Scientist: The target is a VRR-NUC domain-containing protein: MPPRLTDHERRLRTITEAAWQSKVQQLLTVYGWRWFHAPNNRPGRGGYVQNIKAGYPDITAVRGNRTIYAELKTETGKTTEDQDAWLEDLANAGHETYVWRPRDIDDVIAILSSQWKPAKAA

The starting nanobody, numbered sequentially along its chain, is: EVQLQASGGGFVQPGGSLRLSCAASGYDISLYLMGWFRQAPGKEREFVSAIGDRSRPKTYYADSVKGRFTISRDNSKNTVYLQMNSLRAEDTATYYCAPSGGYYNYGRENVYAYWGQGTQVTVSS

This is the structural model for those sequences.
Amino acid sequence: MPPRLTDHERRLRTITEAAWQSKVQQLLTVYGWRWFHAPNNRPGRGGYVQNIKAGYPDITAVRGNRTIYAELKTETGKTTEDQDAWLEDLANAGHETYVWRPRDIDDVIAILSSQWKPAKAA
Amino acid sequence: EVQLQASGGGFVQPGGSLRLSCAASGYDISLYLMGWFRQAPGKEREFVSAIGDRSRPKTYYADSVKGRFTISRDNSKNTVYLQMNSLRAEDTATYYCAPSGGYYNYGRENVYAYWGQGTQVTVSS
């Protein structure tokens, strides 16, 4: 039996990648991050030149001692093998890496504002 | 509202076994990497194990627990399990579970959120 979507879930699925990208960039700016959004590399019709390595994360951002790499997806979008490989290598190099979808907005706010609440201190 | 409940802790002798459960409500755990951490009194919380999301269900273990602990999930019950075998005194801790927003940062607690109450595991003769 296929799952039924809530009204909230249906709303999230209508959010385009461009709208989600715009929202994340706004949050990065509001919370004082220096950020860069990588251009989209698509196979061109008869085109050849690639400006960005396949799978490179959409967002690079720095603030203080923190560097974040994030891939932005629509609610149902999936990462590619190249995207996962980049994120894994960046994480192994010690940087924060994320895949953010519209459902993650509260987490994005917490991560970017430095108001992330860890588990209760011992 | 997202809630997680860890359970299954208890008192056990060295060499014994326990199975911890982490039942989630308010979200679908199959969409997230889920992790177990533990904290002994007076120590920092440390990574124990993680299991990837439904599309990449790879498992990860801290070196100190490899071969003794097994993480699994049952998506129909929205629950993650940690089977702990060959328990030692140094495994005594409160065990916590949480979802991660950073799949490949699975060993770093700062990428996890929605920490619930933990469950106490005490290994003593």

Every structure and binding outcome here is computed rather than measured.

What happens with the binder mutations tyrosine 32 to proline and glycine 101 to glutamate? Tyr32, in CDR1, hydrogen-bonds to target Arg103 and Asp104, while Gly101, in CDR3, grazes the target's Thr97–Val99 strand.

Colleague: That variant scores below the starting design, with no reliable pose. Proline cannot make tyrosine's side-chain hydrogen bonds, and glutamate adds charge near an acidic surface, so either could be responsible.

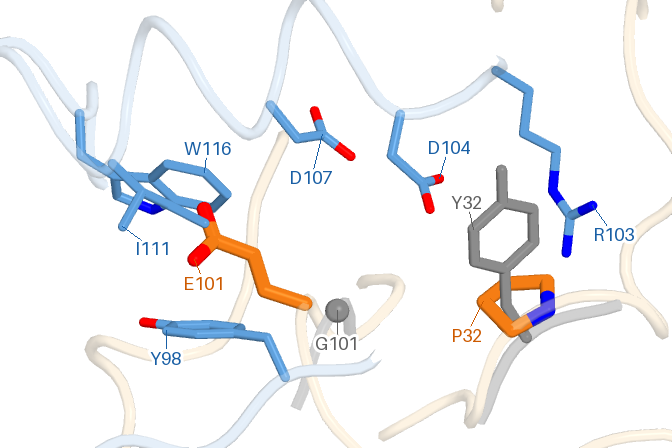
Tyrosine 32 to proline and glycine 101 to glutamate near target Tyr98, Arg103 and Asp104, with old side chains gray, new ones orange and target residues blue. Only one of the repeated predictions is pictured each time, with dashes for its possible hydrogen bonds; the text goes by what most predictions agree on, which may be fewer bonds.

Scientist: And tyrosine 32 to glutamine alone, at that same contact with target Arg103 and Asp104?

Colleague: It also ranks worse, and its placement is uncertain. Glutamine can hydrogen-bond, so tyrosine's reach and rigid ring probably matter too.

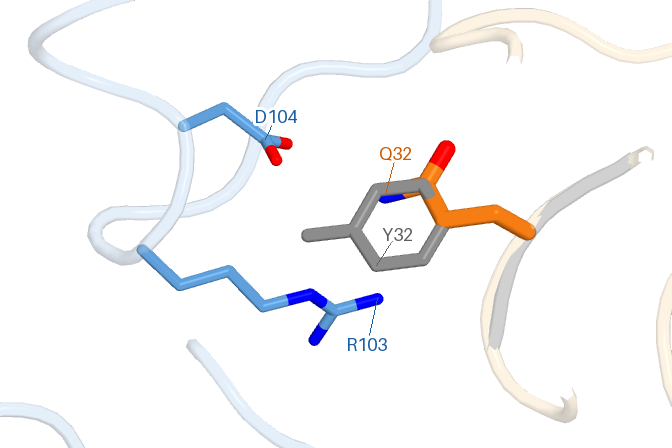
Tyrosine 32 to glutamine beside target Arg103 and Asp104.

Scientist: What about glycine 102 to methionine with asparagine 110 to arginine? In CDR3, Gly102 brushes target Thr97 and Tyr98, and Asn110 brushes target Trp116.

Colleague: The pair is predicted to diminish binding, leaving no trustworthy pose. Both add bulk, which may crowd the loop.

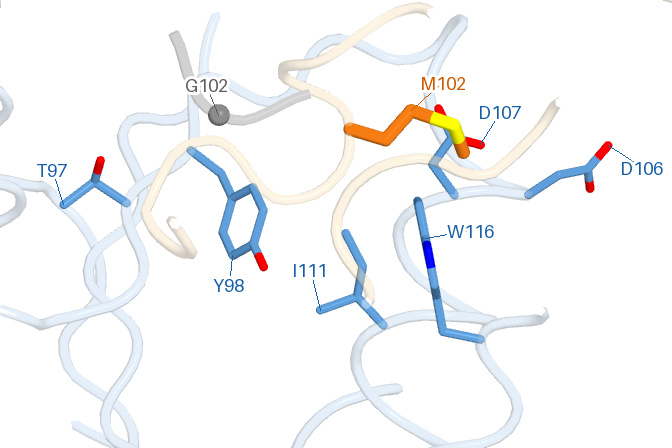
Glycine 102 to methionine near target Thr97 and Tyr98.

Scientist: Suppose we combine glycine 101 to leucine with asparagine 105 to glycine. Gly101 skims the target strand, while CDR3's Asn105 hydrogen-bonds to target Thr97 and the backbones of His95 and Thr97.

Colleague: It ranks about level, so the starting design stays. The pose differs: Leu101 packs against target Gly94 and Pro118 and forms a backbone hydrogen bond with Thr97, while Gly105 only grazes target Glu88. The new contacts may offset those lost.

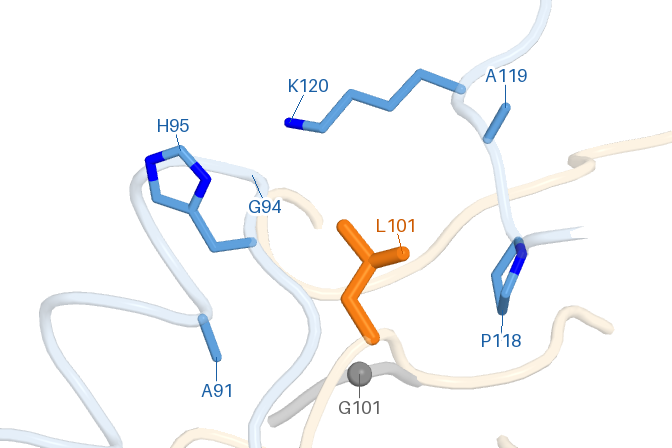
Glycine 101 to leucine near target Gly94, His95 and Pro118.

Scientist: How about arginine 56 to phenylalanine with glycine 101 to glutamine? CDR2's Arg56 packs against target Asp84 and forms a salt bridge with it, while Gly101 makes little contact.

Colleague: This scores below the running best, without a dependable pose. Losing the salt bridge is a plausible cause, but glutamine could contribute.

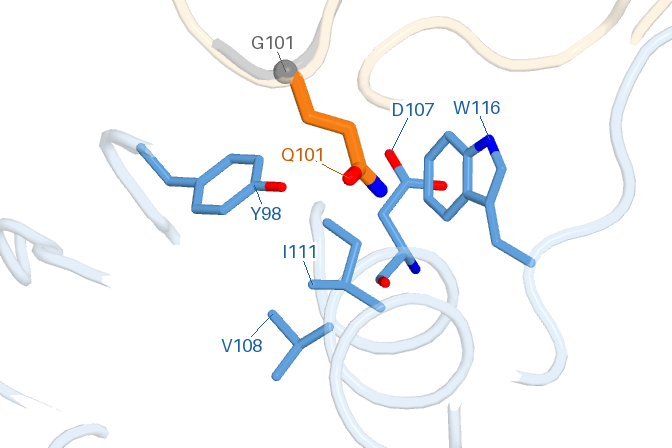
Glycine 101 to glutamine near target Tyr98, Asp107 and Ile111.

Scientist: What of alanine 113 to leucine with tyrosine 114 to histidine, in CDR3? Ala113 rests against target Trp116, and Tyr114 hydrogen-bonds to target Asp107.

Colleague: That ranks better and becomes the running best. The pose shifts, with Leu113 packing against target Asp107 and Ile111, and His114 keeping the hydrogen bond. Binder Trp115 loses its packing on target Pro118. Leucine may cover the helix more fully, though the mutations' effects cannot be separated.

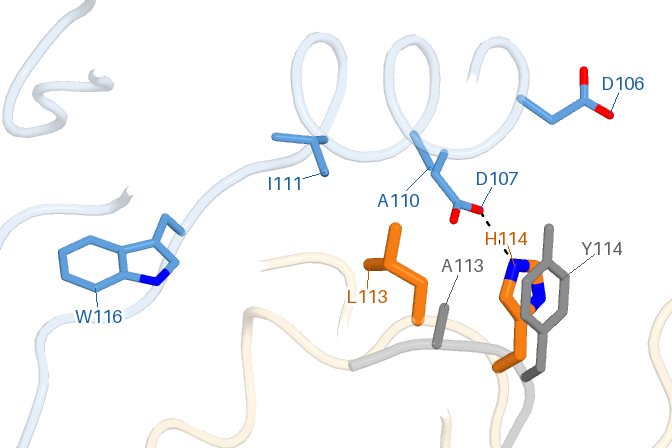
Alanine 113 to leucine and tyrosine 114 to histidine near target Asp107, Ile111 and Trp116.

Scientist: On that background, what does glycine 102 to methionine do alone? Gly102 lies lightly against target Thr97 and Tyr98.

Colleague: It scores far below the running best, and no pose is convincing. The loop may need glycine's small size or unusual backbone freedom here.

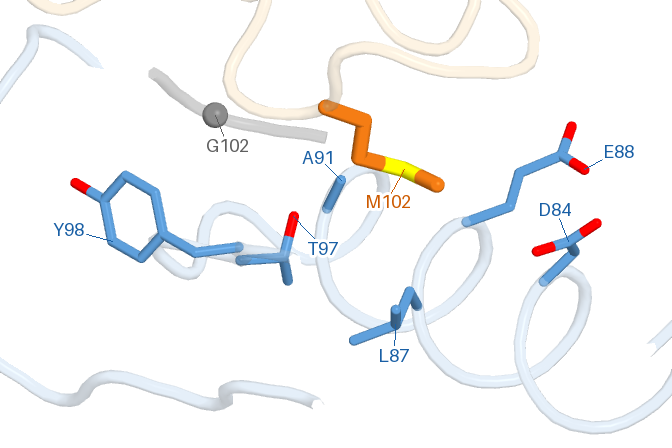
Glycine 102 to methionine near target Leu87, Thr97 and Tyr98.

Scientist: And leucine 31 to aspartate, in CDR1? Leu31 packs against target Arg103 and makes a backbone hydrogen bond to it.

Colleague: It ranks far better and is carried forward. Asp31 keeps the packing without that hydrogen bond, and binder Tyr27 gains one to target Asp107. A negative charge suits the neighboring arginine, but the gain may instead come from CDR1 settling differently.

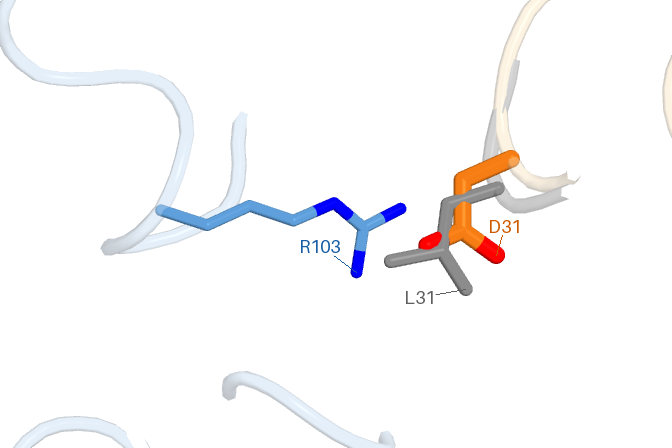
Leucine 31 to aspartate beside target Arg103.

Scientist: What about glycine 101 to leucine by itself? Gly101 now just skims target Thr97 and Tyr98.

Colleague: It is predicted to boost binding and joins the running best. Leu101 makes a backbone-to-backbone hydrogen bond with target Val99 and packs against target Trp100 and Asp104. It probably fills space that glycine leaves empty.

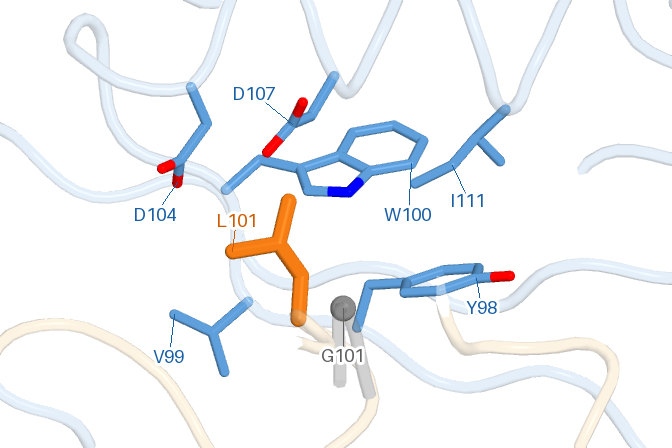
Glycine 101 to leucine near target Val99, Trp100 and Asp104.

Scientist: How does valine 111 to tyrosine fare? Val111, in CDR3, packs against target Tyr98.

Colleague: It ranks far worse, with no credible pose. The ring may be too large for a spot that suits compact valine.

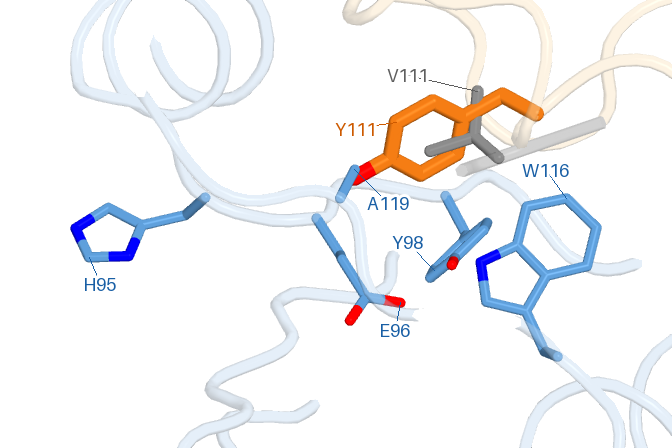
Valine 111 to tyrosine near target Glu96, Tyr98 and Trp116.

Scientist: Take tyrosine 103 to isoleucine with asparagine 105 to lysine. Binder Tyr103 grazes target Thr97, while Asn105 packs against target Ala91 and hydrogen-bonds to His95 and Thr97.

Colleague: Predicted binding diminishes sharply, and the pose is unresolved. Lysine cannot both donate and accept hydrogen bonds as asparagine's amide does, though isoleucine may also disturb the loop.

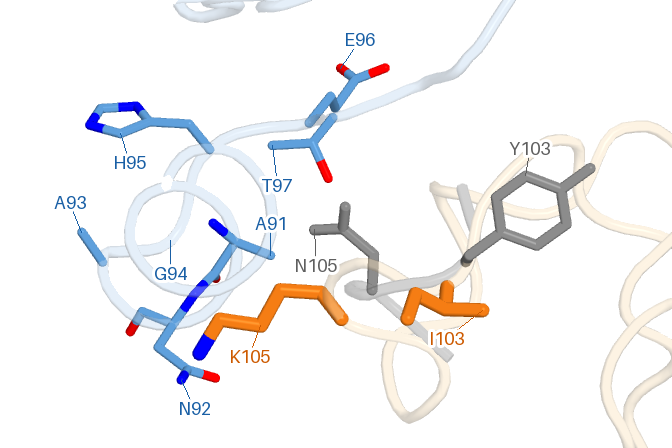
Asparagine 105 to lysine and tyrosine 103 to isoleucine near target Ala91, His95 and Thr97.

Scientist: And leucine 101 to methionine with asparagine 105 to aspartate? Leu101 contacts target Val99, Trp100 and Asp104, and Asn105 holds target His95 and Thr97.

Colleague: They score far below the running best, with no reliable placement. Aspartate cannot donate to backbone carbonyls and brings charge near target Glu96. Flexible methionine might also pack less well.

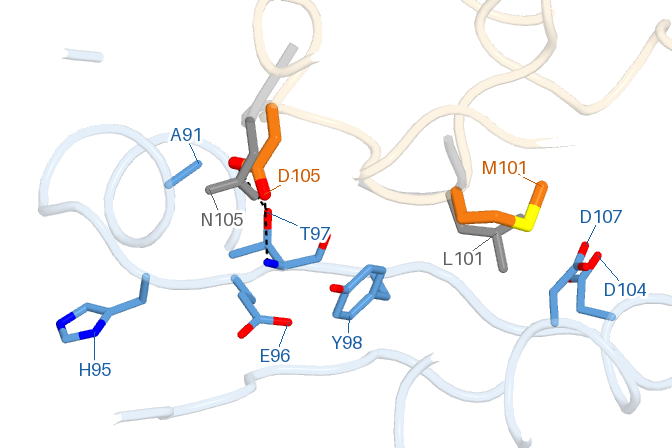
Leucine 101 to methionine and asparagine 105 to aspartate near target His95, Thr97 and Asp104.

Scientist: What about tyrosine 103 to arginine with tyrosine 104 to arginine? Binder Tyr103 brushes target Thr97, and binder Tyr104 lies against target Asp84, Leu87 and Glu88.

Colleague: This ranks far worse, and the model cannot place it confidently. Although the helix is acidic, positive charge apparently does not replace aromatic packing.

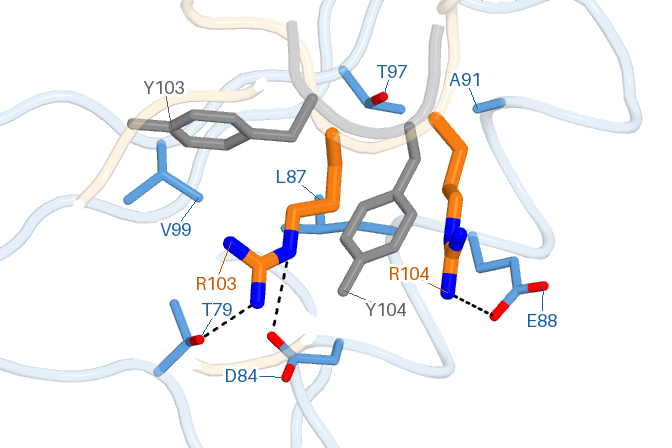
Tyrosine 103 to arginine and tyrosine 104 to arginine near target Asp84, Leu87, Glu88 and Thr97.

Scientist: Consider aspartate 31 to leucine with arginine 108 to lysine. In the running best, Asp31 packs against target Arg103 and forms a salt bridge with it, while CDR3's Arg108 grazes target Ala91 and Gly94.

Colleague: The variant scores above the running best and replaces it. Leu31 still packs against Arg103, and Lys108 has no persistent target contact. The contacts don't explain the gain, but the salt bridge seems dispensable in this background.

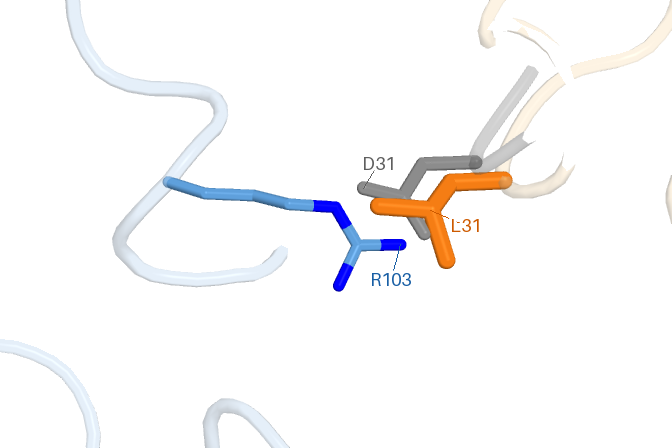
Aspartate 31 to leucine beside target Arg103.

Scientist: What does tyrosine 32 to asparagine do? Tyr32 still hydrogen-bonds to target Arg103 and Asp104.

Colleague: It is predicted to diminish binding greatly, with no dependable pose. As with glutamine, an amide seems a poor substitute for a hydroxyl held out on a ring.

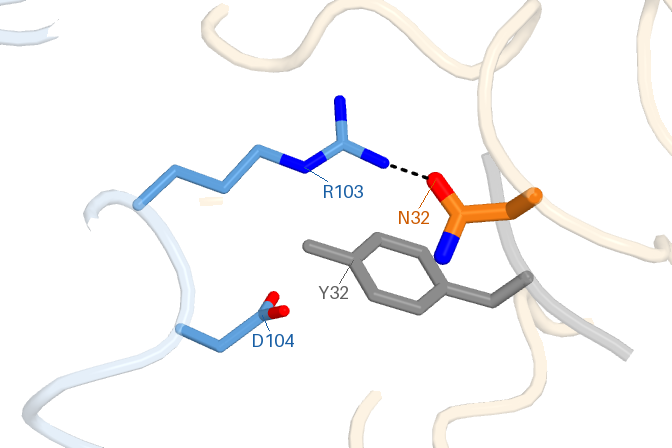
Tyrosine 32 to asparagine beside target Arg103 and Asp104.

Scientist: And tyrosine 104 to glycine, where the ring covers target Asp84, Leu87 and Glu88?

Colleague: That ranks far worse. Gly104 only brushes target Ala91 and Asn92. Binder Tyr103 moves in, packing against target Asp84 and Leu87 and hydrogen-bonding to Asp84, but apparently cannot make up for the missing ring.

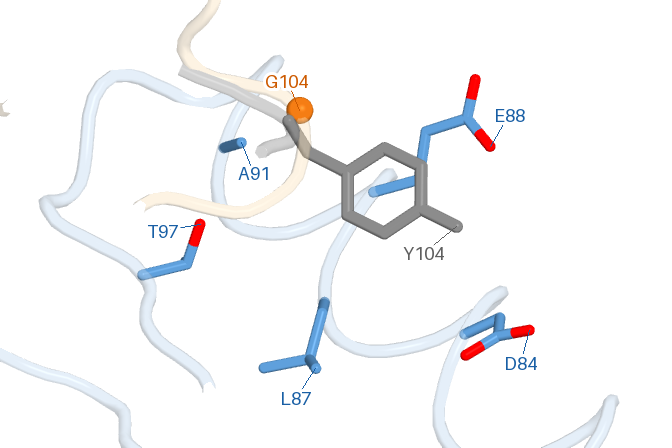
Tyrosine 104 to glycine near target Asp84, Leu87, Glu88 and Ala91.

Scientist: How about arginine 54 to glycine with tyrosine 104 to arginine? CDR2's Arg54 has no lasting target contact, while Tyr104 packs against that same helix.

Colleague: It scores far below the running best, and its pose is uncertain. Losing Tyr104 is the likelier cause, given the other variants there, though glycine could loosen CDR2.

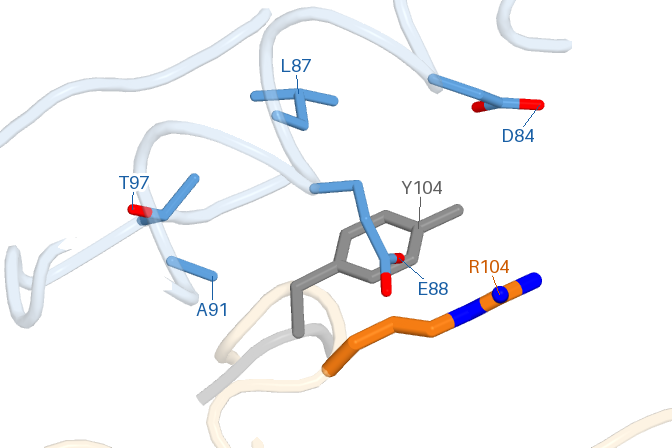
Tyrosine 104 to arginine near target Asp84, Leu87 and Glu88.

Scientist: What about glycine 102 to tryptophan with asparagine 110 to tyrosine? Gly102 skims target Thr97 and Tyr98, and Asn110 skims target Glu96 and Tyr98.

Colleague: The pair ranks far worse, with no convincing pose. Crowding at binder position 102 would fit the methionine result, but the new tyrosine may share the blame.

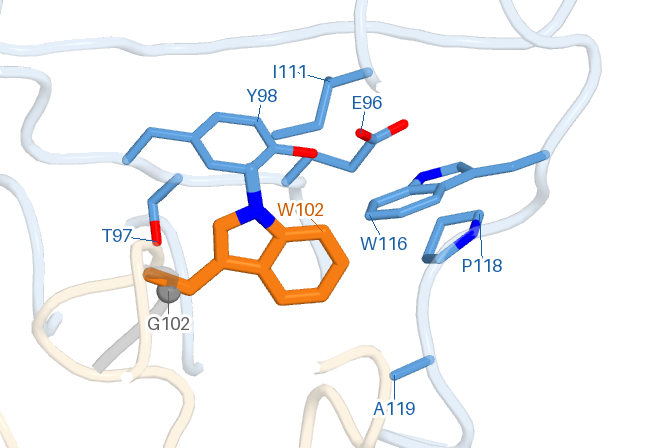
Glycine 102 to tryptophan near target Glu96, Thr97 and Tyr98.

Scientist: Which design comes out best overall?

Colleague: The one carrying glycine 101 to leucine, arginine 108 to lysine, alanine 113 to leucine and tyrosine 114 to histidine, with Leu31 restored. It ranks far better than the start, and its interface is confidently predicted. Its sequence is: EVQLQASGGGFVQPGGSLRLSCAASGYDISLYLMGWFRQAPGKEREFVSAIGDRSRPKTYYADSVKGRFTISRDNSKNTVYLQMNSLRAEDTATYYCAPSLGYYNYGKENVYLHWGQGTQVTVSS

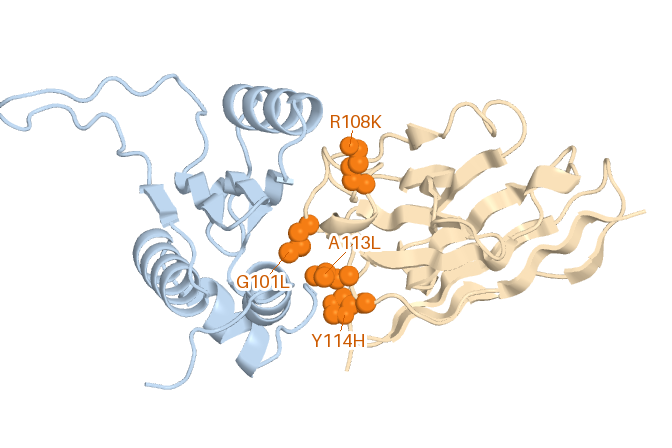
The whole final complex, with the target pale blue, the binder pale orange and side chains that differ from the start as orange spheres.

Scientist: So what does this target want from a binder?

Colleague: The predictions favor tyrosine at binder position 32, hydrogen-bonding to target Arg103 and Asp104, and at binder position 104, covering target Asp84, Leu87 and Glu88. Along the target strand, they favor leucine at 101 against Trp100, glycine at 102, and compact valine at 111 against Tyr98. Position 31 can pack against target Arg103 as either leucine or aspartate.

With less certainty, since no variant isolates them, they favor Asn105's amide for target His95 and Thr97, Arg56's positive charge for target Asp84, and Leu113 with His114 against the helix bearing target Asp107 and Ile111. Binder Tyr27 also hydrogen-bonds to that Asp107.

They argue against replacing Tyr32 or Tyr104, adding bulk at binder positions 102 or 111, and trading aromatic packing for positive charge just because the target surface is acidic.